User: The target is bacterial phosphoenolpyruvate guanylyltransferase.

Target sequence: MTLWAIVPVKPLQRGKSRLSSILSVTERTTLNQSMLINTLKTLKSVNEIDTVLVVSRDPAALAVARDFDAKTVLEDGNPELNTALRRAAMVAIAYYANQILVMPADLPLVKVEHIKSILALSGKAPELIIAPDRRKDGTNALYINPADLIDFYYGPGSFKKHLKAAEIKGAAIQIVENEALGLDLDLPEDLQLLTEIESSVKTGITA

Starting nanobody, numbered sequentially: DVQLVESGGGLVQPGGSLRLSCAASESISSMYITAWYRQGPGEQRELVAVIDNGGFKFYADSVKGRFTISRDNAKNMVYLLMSNLRPEDTAVYYCNRGIGGPWGQGTQVTVSS

Structure prediction before any mutation:
């Protein structure tokens, strides 16, 4: 059984536009590259993942991916996220992926243990394992088995849309919630929350 | 299950062109993907090109710029146009849906001086 991880990546210089009120273009670019590198390092450390595939229209993001021996798919034009994911999934399926893990590059707290916690829940197809954002509105990590189980519905309300799509397919559904899988960095408040979490960890909480 | 039947292979000189056809027994518009693979002498089967049901295409690095995959939904056909052929392209070519399903007989392409 062959598991592929798919990482969709926006152009490094243009991502996180909703942080533009508090971060410069240079700061956002550095942040995006750092999160991509951390995501790639994390995924490559998970033995259960046979291949990491990065999909992006940004050649610079794909160059980073190739430094980590990830496969790459270059998007033409300006595709929306679900179109990019569909295209990446078709490549994975054509290379005989049996399962897909979609992992966004904007989860700054994710470590190997969090990804393994998703994979430890895997059983028999058809199945879906989903980690929502902390508001339970969107979807962060998404594991599907088989690889063509559902289409992707990332965006507002996607958590319920993915659940409904899995139900229609008769799939077993499991939800994983924790701080690391729930915190995607998109809004200024997300950065503030991340800063508060990191400050708590750094002070060596004695409570 | 869906039957996919390959045709159009043959003997061609280096630099030549050839168009392979993949005929489907069911509507190709309902297939998530259709892909071409090839297997050279003593080699593992490898992906050549993919087309999805929306017309998006993907090519292996070894054939980018030389091969074109296309589909005709009305005829239930997927094509592989191969240009600037080289001896290294010699293989049996197969079309398949990617996940599951049996391999067909394939169509032999031989590129030889």
């Amino acid at each position: 059984m062959t598991l592929w991880a798919i990482v969709p990546v926006k152009p490094l210089q243009r991502g996180k536009s909703r942080l533009s009120s508090i971060l410069s273009v240079t700061e956002r670019t550095t942040l995006n590259q750092s999160m991509l590198i951390n995501t790639l390092k994390t995924l490559k450390s998970v033995n259960e993942i046979d291949t990491v595939l990065v999909v992006s229209r940004d050649p610079a993001a794909l160059a980073v991916a190739r430094d980590f021996d990830a496969k790459t798919v270059l998007e033409d034009g300006n595709p929306e996220l679900n179109t990019a994911l569909r295209r990446a999934a078709m490549v994975a399926i054509a290379y005989y992926a049996n399962q897909i893990l979609v992992m966004p590059a904007d989860l700054p707290l994710v470590k190997v243990e969090h990804i393994k916690s998703i994979l430890a829940l895997s059983g028999k197809a058809p199945e879906l394992i989903i980690a929502p954002d902390r508001r339970k509105d969107g979807t962060n990590a998404l594991y599907i088995n088989p690889a063509d189980l559902i289409d992707f519905y990332y965006g507002p309300g996607s958590f319920k849309k993915h659940l409904k799509a899995a139900e229609i397919k008769g799939a077993a559904i499991q939800i994983v919630e924790n701080e690391a899988l729930g915190l995607d960095l998109d809004l200024p408040e997300d950065l503030q929350l991340l800063t508060e979490i990191e400050s708590s960890v750094k002070t060596g909480i004695t409570a | 299950d869906v039957q996919l039947v390959e045709s159009g292979g043959g003997l061609v000189q280096p630099g030549g062109s050839l168009r392979l056809s993949c005929a489907a027994s069911e509507s190709i518009s309902s297939m998530y993907i259709t892909a071409w693979y090839r297997q050279g002498p003593g080699e593992q089967r490898e992906l050549v090109a993919v087309i999805d049901n929306g017309g998006f295409k993907f090519y292996a690095d070894s054939v980018k710029g030389r091969f074109t995959i296309s589909r005709d939904n009305a005829k239930n056909m997927v094509y592989l146009l191969m240009s600037n052929l080289r001896p290294e392209d010699t293989a049996v070519y197969y079309c398949n849906r990617g996940i599951g399903g049996p391999w067909g007989q394939g169509t032999q392409v031989t590129v030889s001086s």

Model: All structures here are modelled, so every effect on binding is a prediction, not a measurement.

User: The first trial makes N53W and F56E in the binder's CDR2. Asn53 hydrogen-bonds to the target's Arg86, and Phe56 rests against its Arg87 and Met90. Does the variant bind less or more avidly?

Model: About equally avidly, by prediction, so the starting design remains the working design. Trp53 lies against the target's Arg86 and Asp151, and Glu56 meets Arg86. The binder's Lys57 gains a backbone hydrogen bond to Arg87, while its Tyr32 leaves Met90. Gains and losses may cancel.

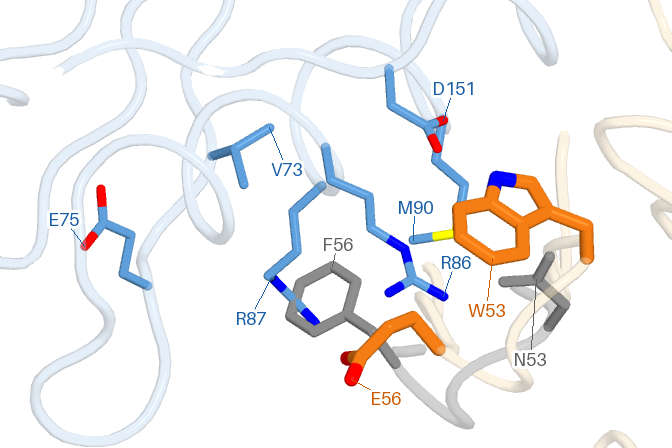
N53W and F56E near the target's Arg86, Arg87, Met90 and Asp151, with old side chains gray, new ones orange and target residues blue. The close-ups each come from a single predicted structure, whose polar contacts are dashed; only those that persist from model to model count as bonds in the text.

User: Take I33L, I51S and D52I. Ile33, in CDR1, covers the target's Met90, Ile93 and Ala94. In CDR2, Ile51 grazes Met90 and Asp52 leans on it. Does the binder stick better?

Model: No, predicted binding is much worse. Leu33 and Ile52 reach only Met90, and Ser51 has no lasting contact. The binder's Val50 loses Met90 and Ala94, and its Asn53 loses the Arg86 bond. Ile51 probably supports the nanobody's core, so serine may unsettle CDR2, though any of the three could be responsible.

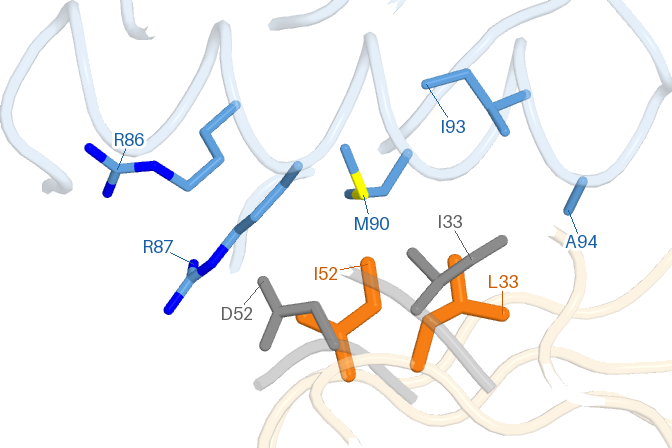
I33L and D52I beside the target's Arg86, Met90, Ile93 and Ala94.

User: What about I51Y with I99N? Ile51 only brushes the target's Met90, while Ile99, in CDR3, contacts its Ile93 and Asp148. Is binding tighter?

Model: No, it is predicted to be weaker. Neither new residue keeps a stable hold on the target, and the binder's Val50 slips off Met90. Polar asparagine is probably a poor partner for the target's Ile93, and the bulky tyrosine may also disturb CDR2.

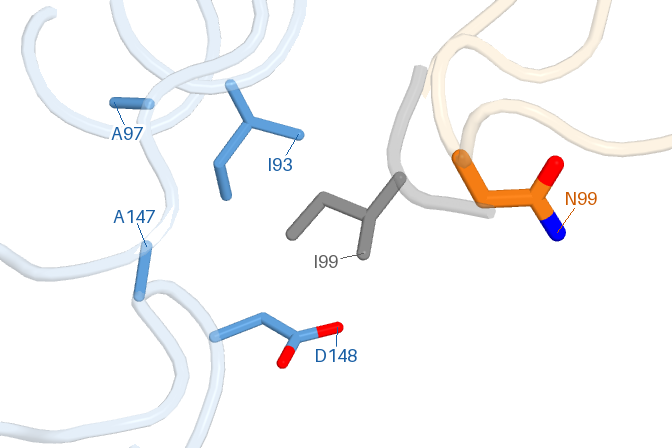
I99N near the target's Ile93 and Asp148.

User: Now I33L, N53K and G98L. Ile33 sits on the target's Met90, Ile93 and Ala94, Asn53 bonds to Arg86, and Gly98, in CDR3, skims Ile93 and Tyr96. Could these cost the binder some grip?

Model: Yes, the modelled grip loosens greatly. Leu98 reaches Ile93 and Ala94, but Leu33 keeps only Met90 and Lys53 finds no partner. The binder's Val50 and Phe56 both lose Met90, and Val50 also loses Ala94. The leucines may crowd the interface, and lysine brings positive charge near the target's Arg86.

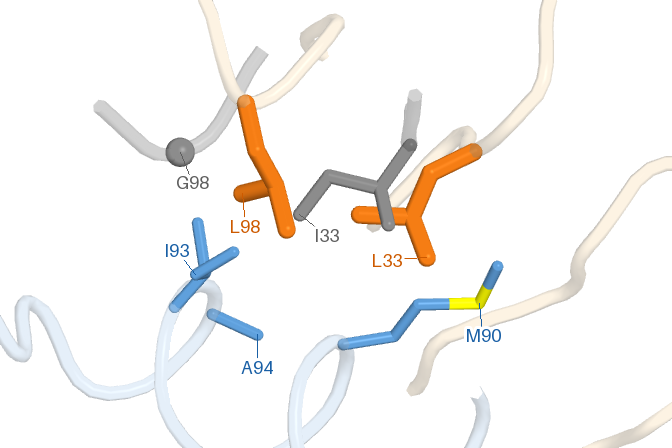
I33L and G98L against the target's Met90, Ile93 and Ala94.

User: Tyr32, in CDR1, touches the target's Arg86, Met90 and Ile93, and Val50, in CDR2, touches Met90 and Ala94. Is Y32F with V50R likely to gain or lose affinity?

Model: Likely to lose a great deal. The prediction yields no reliable arrangement of the complex, so there are no new contacts to read. Phenylalanine removes just a hydroxyl, whereas arginine puts a long, charged chain against a hydrophobic patch, making V50R the likelier cause.

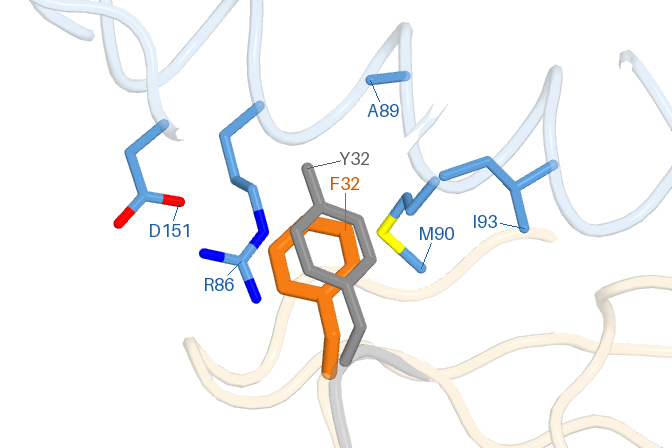
Y32F laid onto the earlier design's pose, near the target's Arg86, Met90 and Ile93.

User: Consider I33V with G98N. Ile33 spans the target's Met90, Ile93 and Ala94, and Gly98 lies lightly against Ile93 and Tyr96. Less or more avid than the working design?

Model: More avid, by prediction, and both substitutions enter the working design. The contacts do not explain it. Val33 touches only Met90, Asn98 has no consistent partner, and the binder's Tyr32, Val50 and Asn53 lose Met90, Ala94 and Arg86, respectively. Unlike leucine, valine keeps isoleucine's branching next to the backbone, which may suit this position. Replacing glycine might also steady CDR3.

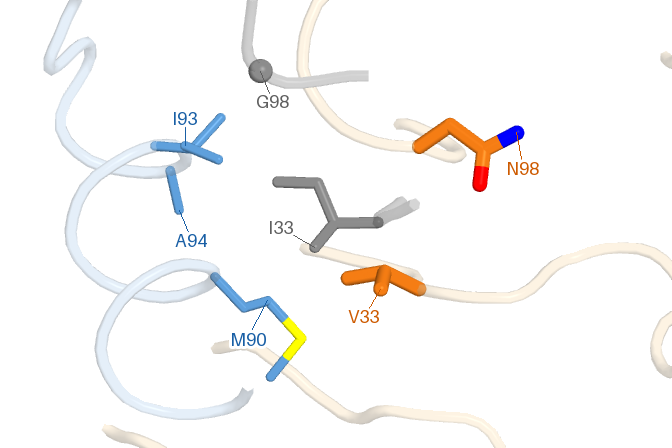
I33V and G98N by the target's Met90, Ile93 and Ala94.

User: From that design, try D52R, F56E and I99V. Asp52 contacts the target's Met90, Phe56 now touches Val73, Arg87 and Met90, and Ile99 meets Ile93 and Ala94. Does binding improve?

Model: No, it is computed to be far worse, with no dependable docking. Arg52 reverses a charge near the target's Arg86 and Arg87, so repulsion is plausible. F56E was tolerated alongside N53W, which makes it a less obvious cause, and the shorter Val99 may contribute.

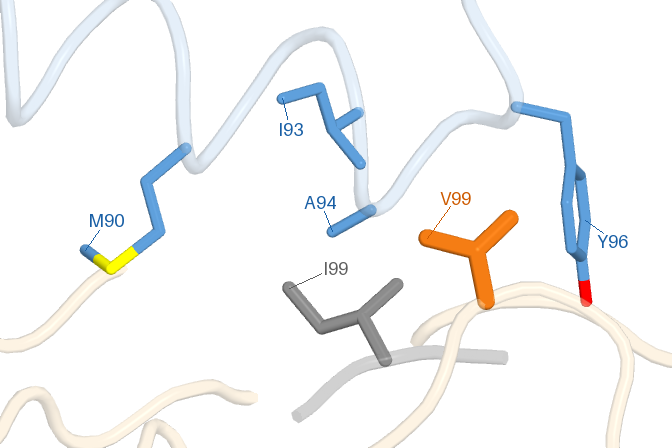
I99V laid onto the earlier design's pose, beside the target's Ile93, Ala94 and Tyr96.

User: Phe58, in CDR2, nestles among the target's Val73, Val91 and Tyr95, while Ile99 meets Ile93 and Ala94. Do F58L and I99F together bind more tightly?

Model: No, predicted binding is far weaker, and the binder's placement becomes uncertain. Both positions stay hydrophobic, so shape probably matters. Leucine lacks the flat ring that spans the patch at 58, and phenylalanine may be too bulky at 99.

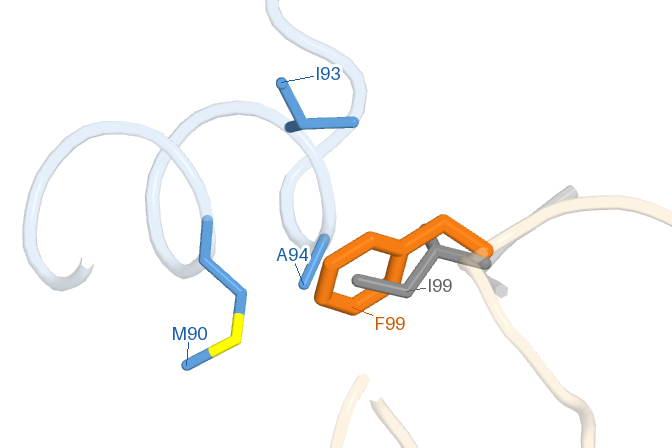
I99F laid onto the earlier design's pose, near the target's Met90, Ile93 and Ala94.

User: Could D52G with F58G loosen the grip? Asp52 lies against the target's Met90, and Phe58 against Val73, Val91 and Tyr95.

Model: Yes, the predicted grip loosens sharply, and no trustworthy complex emerges. Glycine has no side chain to cover these hydrophobic residues, and two glycines may also make CDR2 too flexible.

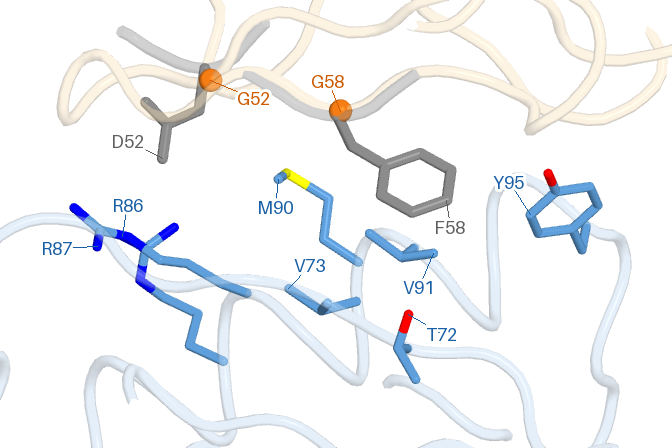
D52G and F58G laid onto the earlier design's pose, facing the target's Val73, Met90, Val91 and Tyr95.

User: Assess Y32F, D52Q and F58L for a gain or loss of affinity. Tyr32 has no regular partner in the working design, Asp52 touches the target's Met90, and Phe58 touches Val73, Val91 and Tyr95.

Model: A large loss is predicted, again without a settled binding position. Losing the ring at 58 and the negative charge near the target's Arg86 could both matter, though neither effect can be separated from that of Y32F.

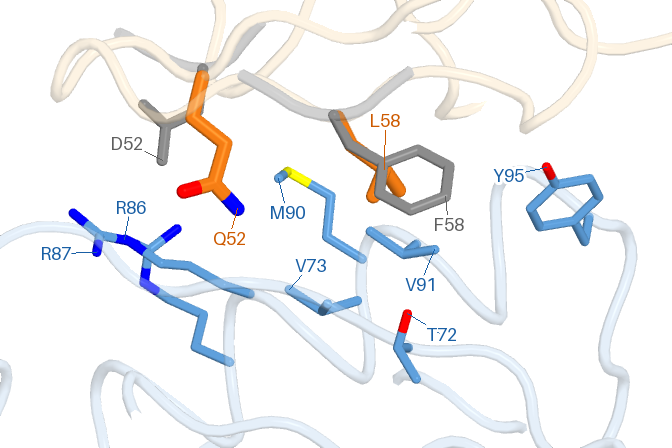
D52Q and F58L laid onto the earlier design's pose, near the target's Val73, Arg86, Met90 and Tyr95.

User: Take F56Q and F58V. Phe56 covers the target's Val73, Arg87 and Met90, and Phe58 covers Val73, Val91 and Tyr95. Less or more avid?

Model: Less avid, in the model. The binder repositions, with Gln56 on Met90 and Val58 on Arg87, Met90 and Val91. Its Tyr32 picks up the target's Arg86, Ile93 and Asp148. Neither new residue reaches Val73 or Tyr95, and Tyr32's gains apparently do not make up for two missing rings.

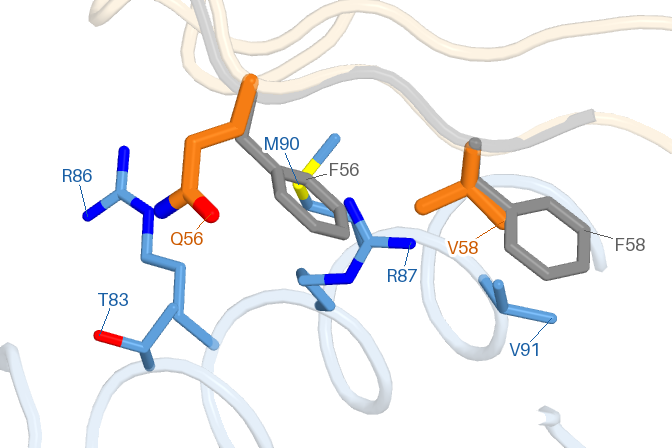
F56Q and F58V, with the old binder laid onto the new pose, near the target's Arg87, Met90 and Val91.

User: Suppose F58V comes with F56D instead, replacing the same two rings that lie along the target's Val73, Arg87, Met90, Val91 and Tyr95. Does the binder stick better?

Model: No, predicted binding is much worse. In a shifted complex, Asp56 forms a salt bridge with Arg86 and touches Met90, while Val58 again meets Arg87, Met90 and Val91. The binder's Tyr32 gains Asp148, its Val50 regains Ala94 and its Lys64 bonds to the backbone of Leu74, but its Tyr37 loses Tyr96. Only position 56 differs from the previous trial, so aspartate fares worse than glutamine here despite the salt bridge. Holding a short, charged side chain against Met90 may be costly.

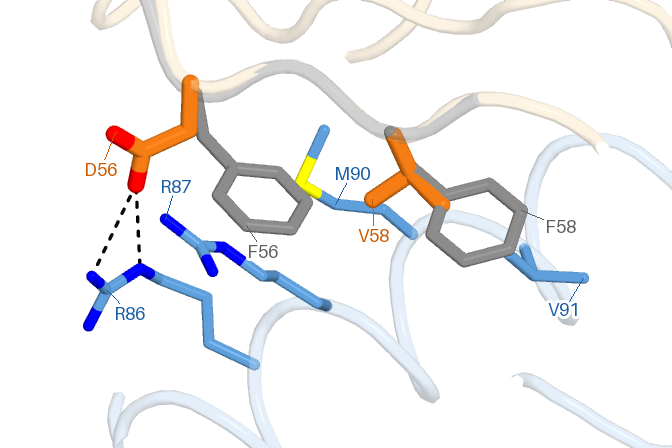
F56D and F58V, with the old binder laid onto the new pose, near the target's Arg86, Arg87, Met90 and Val91.

User: Now D52Q, F56Q and F58G. Asp52 touches the target's Met90, and the two phenylalanines cover Val73, Arg87, Met90, Val91 and Tyr95 between them. Is binding tighter?

Model: No, it is expected to be far weaker, and the model cannot place the binder with any certainty. CDR2 gives up both rings and a negative charge, probably leaving too little to match the target's hydrophobic patch and nearby arginines.

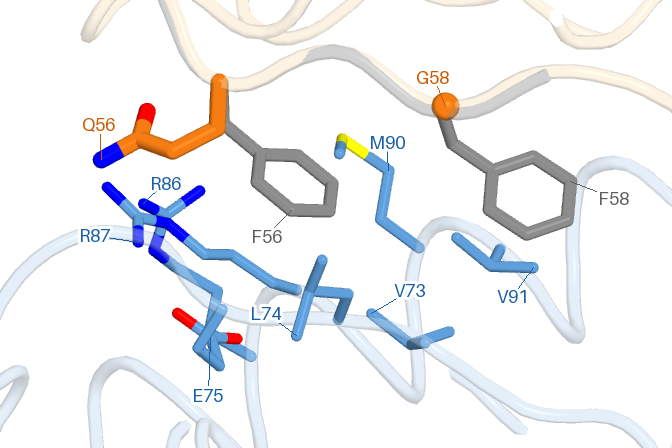
F56Q and F58G laid onto the earlier design's pose, near the target's Val73, Arg87, Met90 and Val91.

User: Val33 and Asp52 both rest on the target's Met90. Could V33A with D52G cost some grip?

Model: Yes, the computed grip loosens. Ala33 falls out of contact and Gly52 only grazes Met90. The binder's Tyr32 gains Met90, but its Val50 loses it. Shrinking both side chains probably leaves the methionine poorly enclosed.

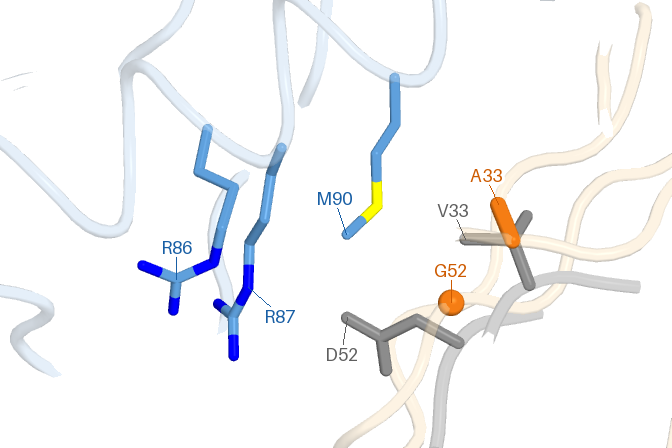
V33A and D52G around the target's Arg86, Arg87 and Met90.

User: Is F56L with F58Y and G100N likely to gain or lose affinity? Phe56 touches the target's Val73, Arg87 and Met90, Phe58 touches Val73, Val91 and Tyr95, and Gly100, in CDR3, has no stable partner.

Model: A gain is predicted, and all three join the working design. The binder settles differently, with Leu56 against Thr83, Arg86, Arg87 and Met90, Tyr58 against Val73, Arg87 and Val91, and Asn100 against Tyr96. Its Tyr32 gains Ile93 and Asp148 and its Val50 regains Ala94, while its Tyr37 loses Tyr96. Leucine probably suits the methionine and the arginines' hydrocarbon stems, and tyrosine preserves the ring at 58. No substitution can be credited alone.

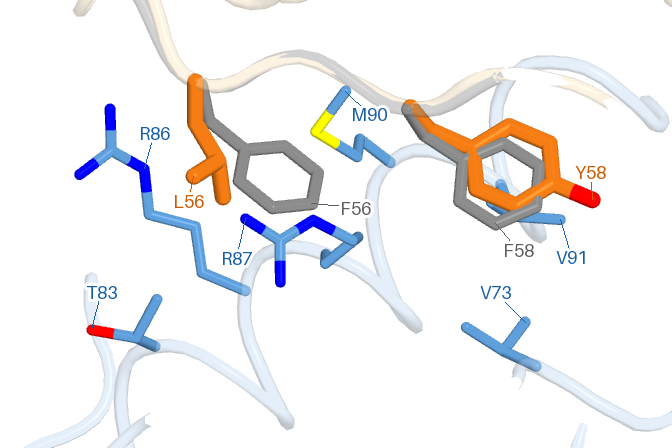
F56L and F58Y, with the old binder laid onto the new pose, near the target's Val73, Thr83, Arg86, Arg87, Met90 and Val91.

User: Which design comes out best overall?

Model: The one carrying I33V, F56L, F58Y, G98N and G100N. It is predicted to bind far better than the start, with a confidently modelled interface.

Final sequence: DVQLVESGGGLVQPGGSLRLSCAASESISSMYVTAWYRQGPGEQRELVAVIDNGGLKYYADSVKGRFTISRDNAKNMVYLLMSNLRPEDTAVYYCNRNINGPWGQGTQVTVSS

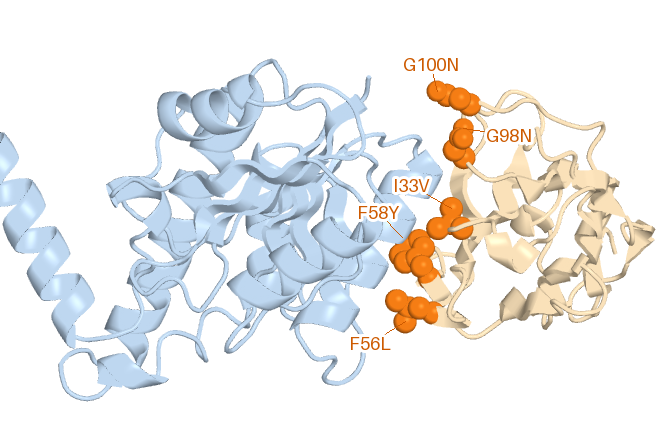
The whole final complex, with the target pale blue, the binder pale orange and the side chains that differ from the start as orange spheres.

User: What does this target want from a binder?

Model: The predictions favor close hydrophobic cover of its helical face around Met90, Val91, Ile93 and Ala94. In the final model, the binder's Val33, Val50 and Leu56 surround Met90, its Leu47 meets Ala94 and Tyr95, and its Tyr58 reaches across Val73 and Val91. That points to valine at 33, compact hydrophobic side chains at 50 and 56, and an aromatic ring at 58.

Polar contacts frame this patch. The binder's Asp52 forms a salt bridge with the target's Arg86, its Tyr37 and the backbone of its Ile99 hydrogen-bond to Ala94, and its Asn98 and Asn100 lie against Tyr96. Every variant replacing Asp52 or Ile99, or removing the ring at 58, is predicted to bind worse.

The predictions also disfavor leucine or alanine at 33, aspartate at 56, and positive charge at 50, 52 or 53. Since the substitutions all come in groups, these preferences are inferences, firmest where the same pattern recurs across trials.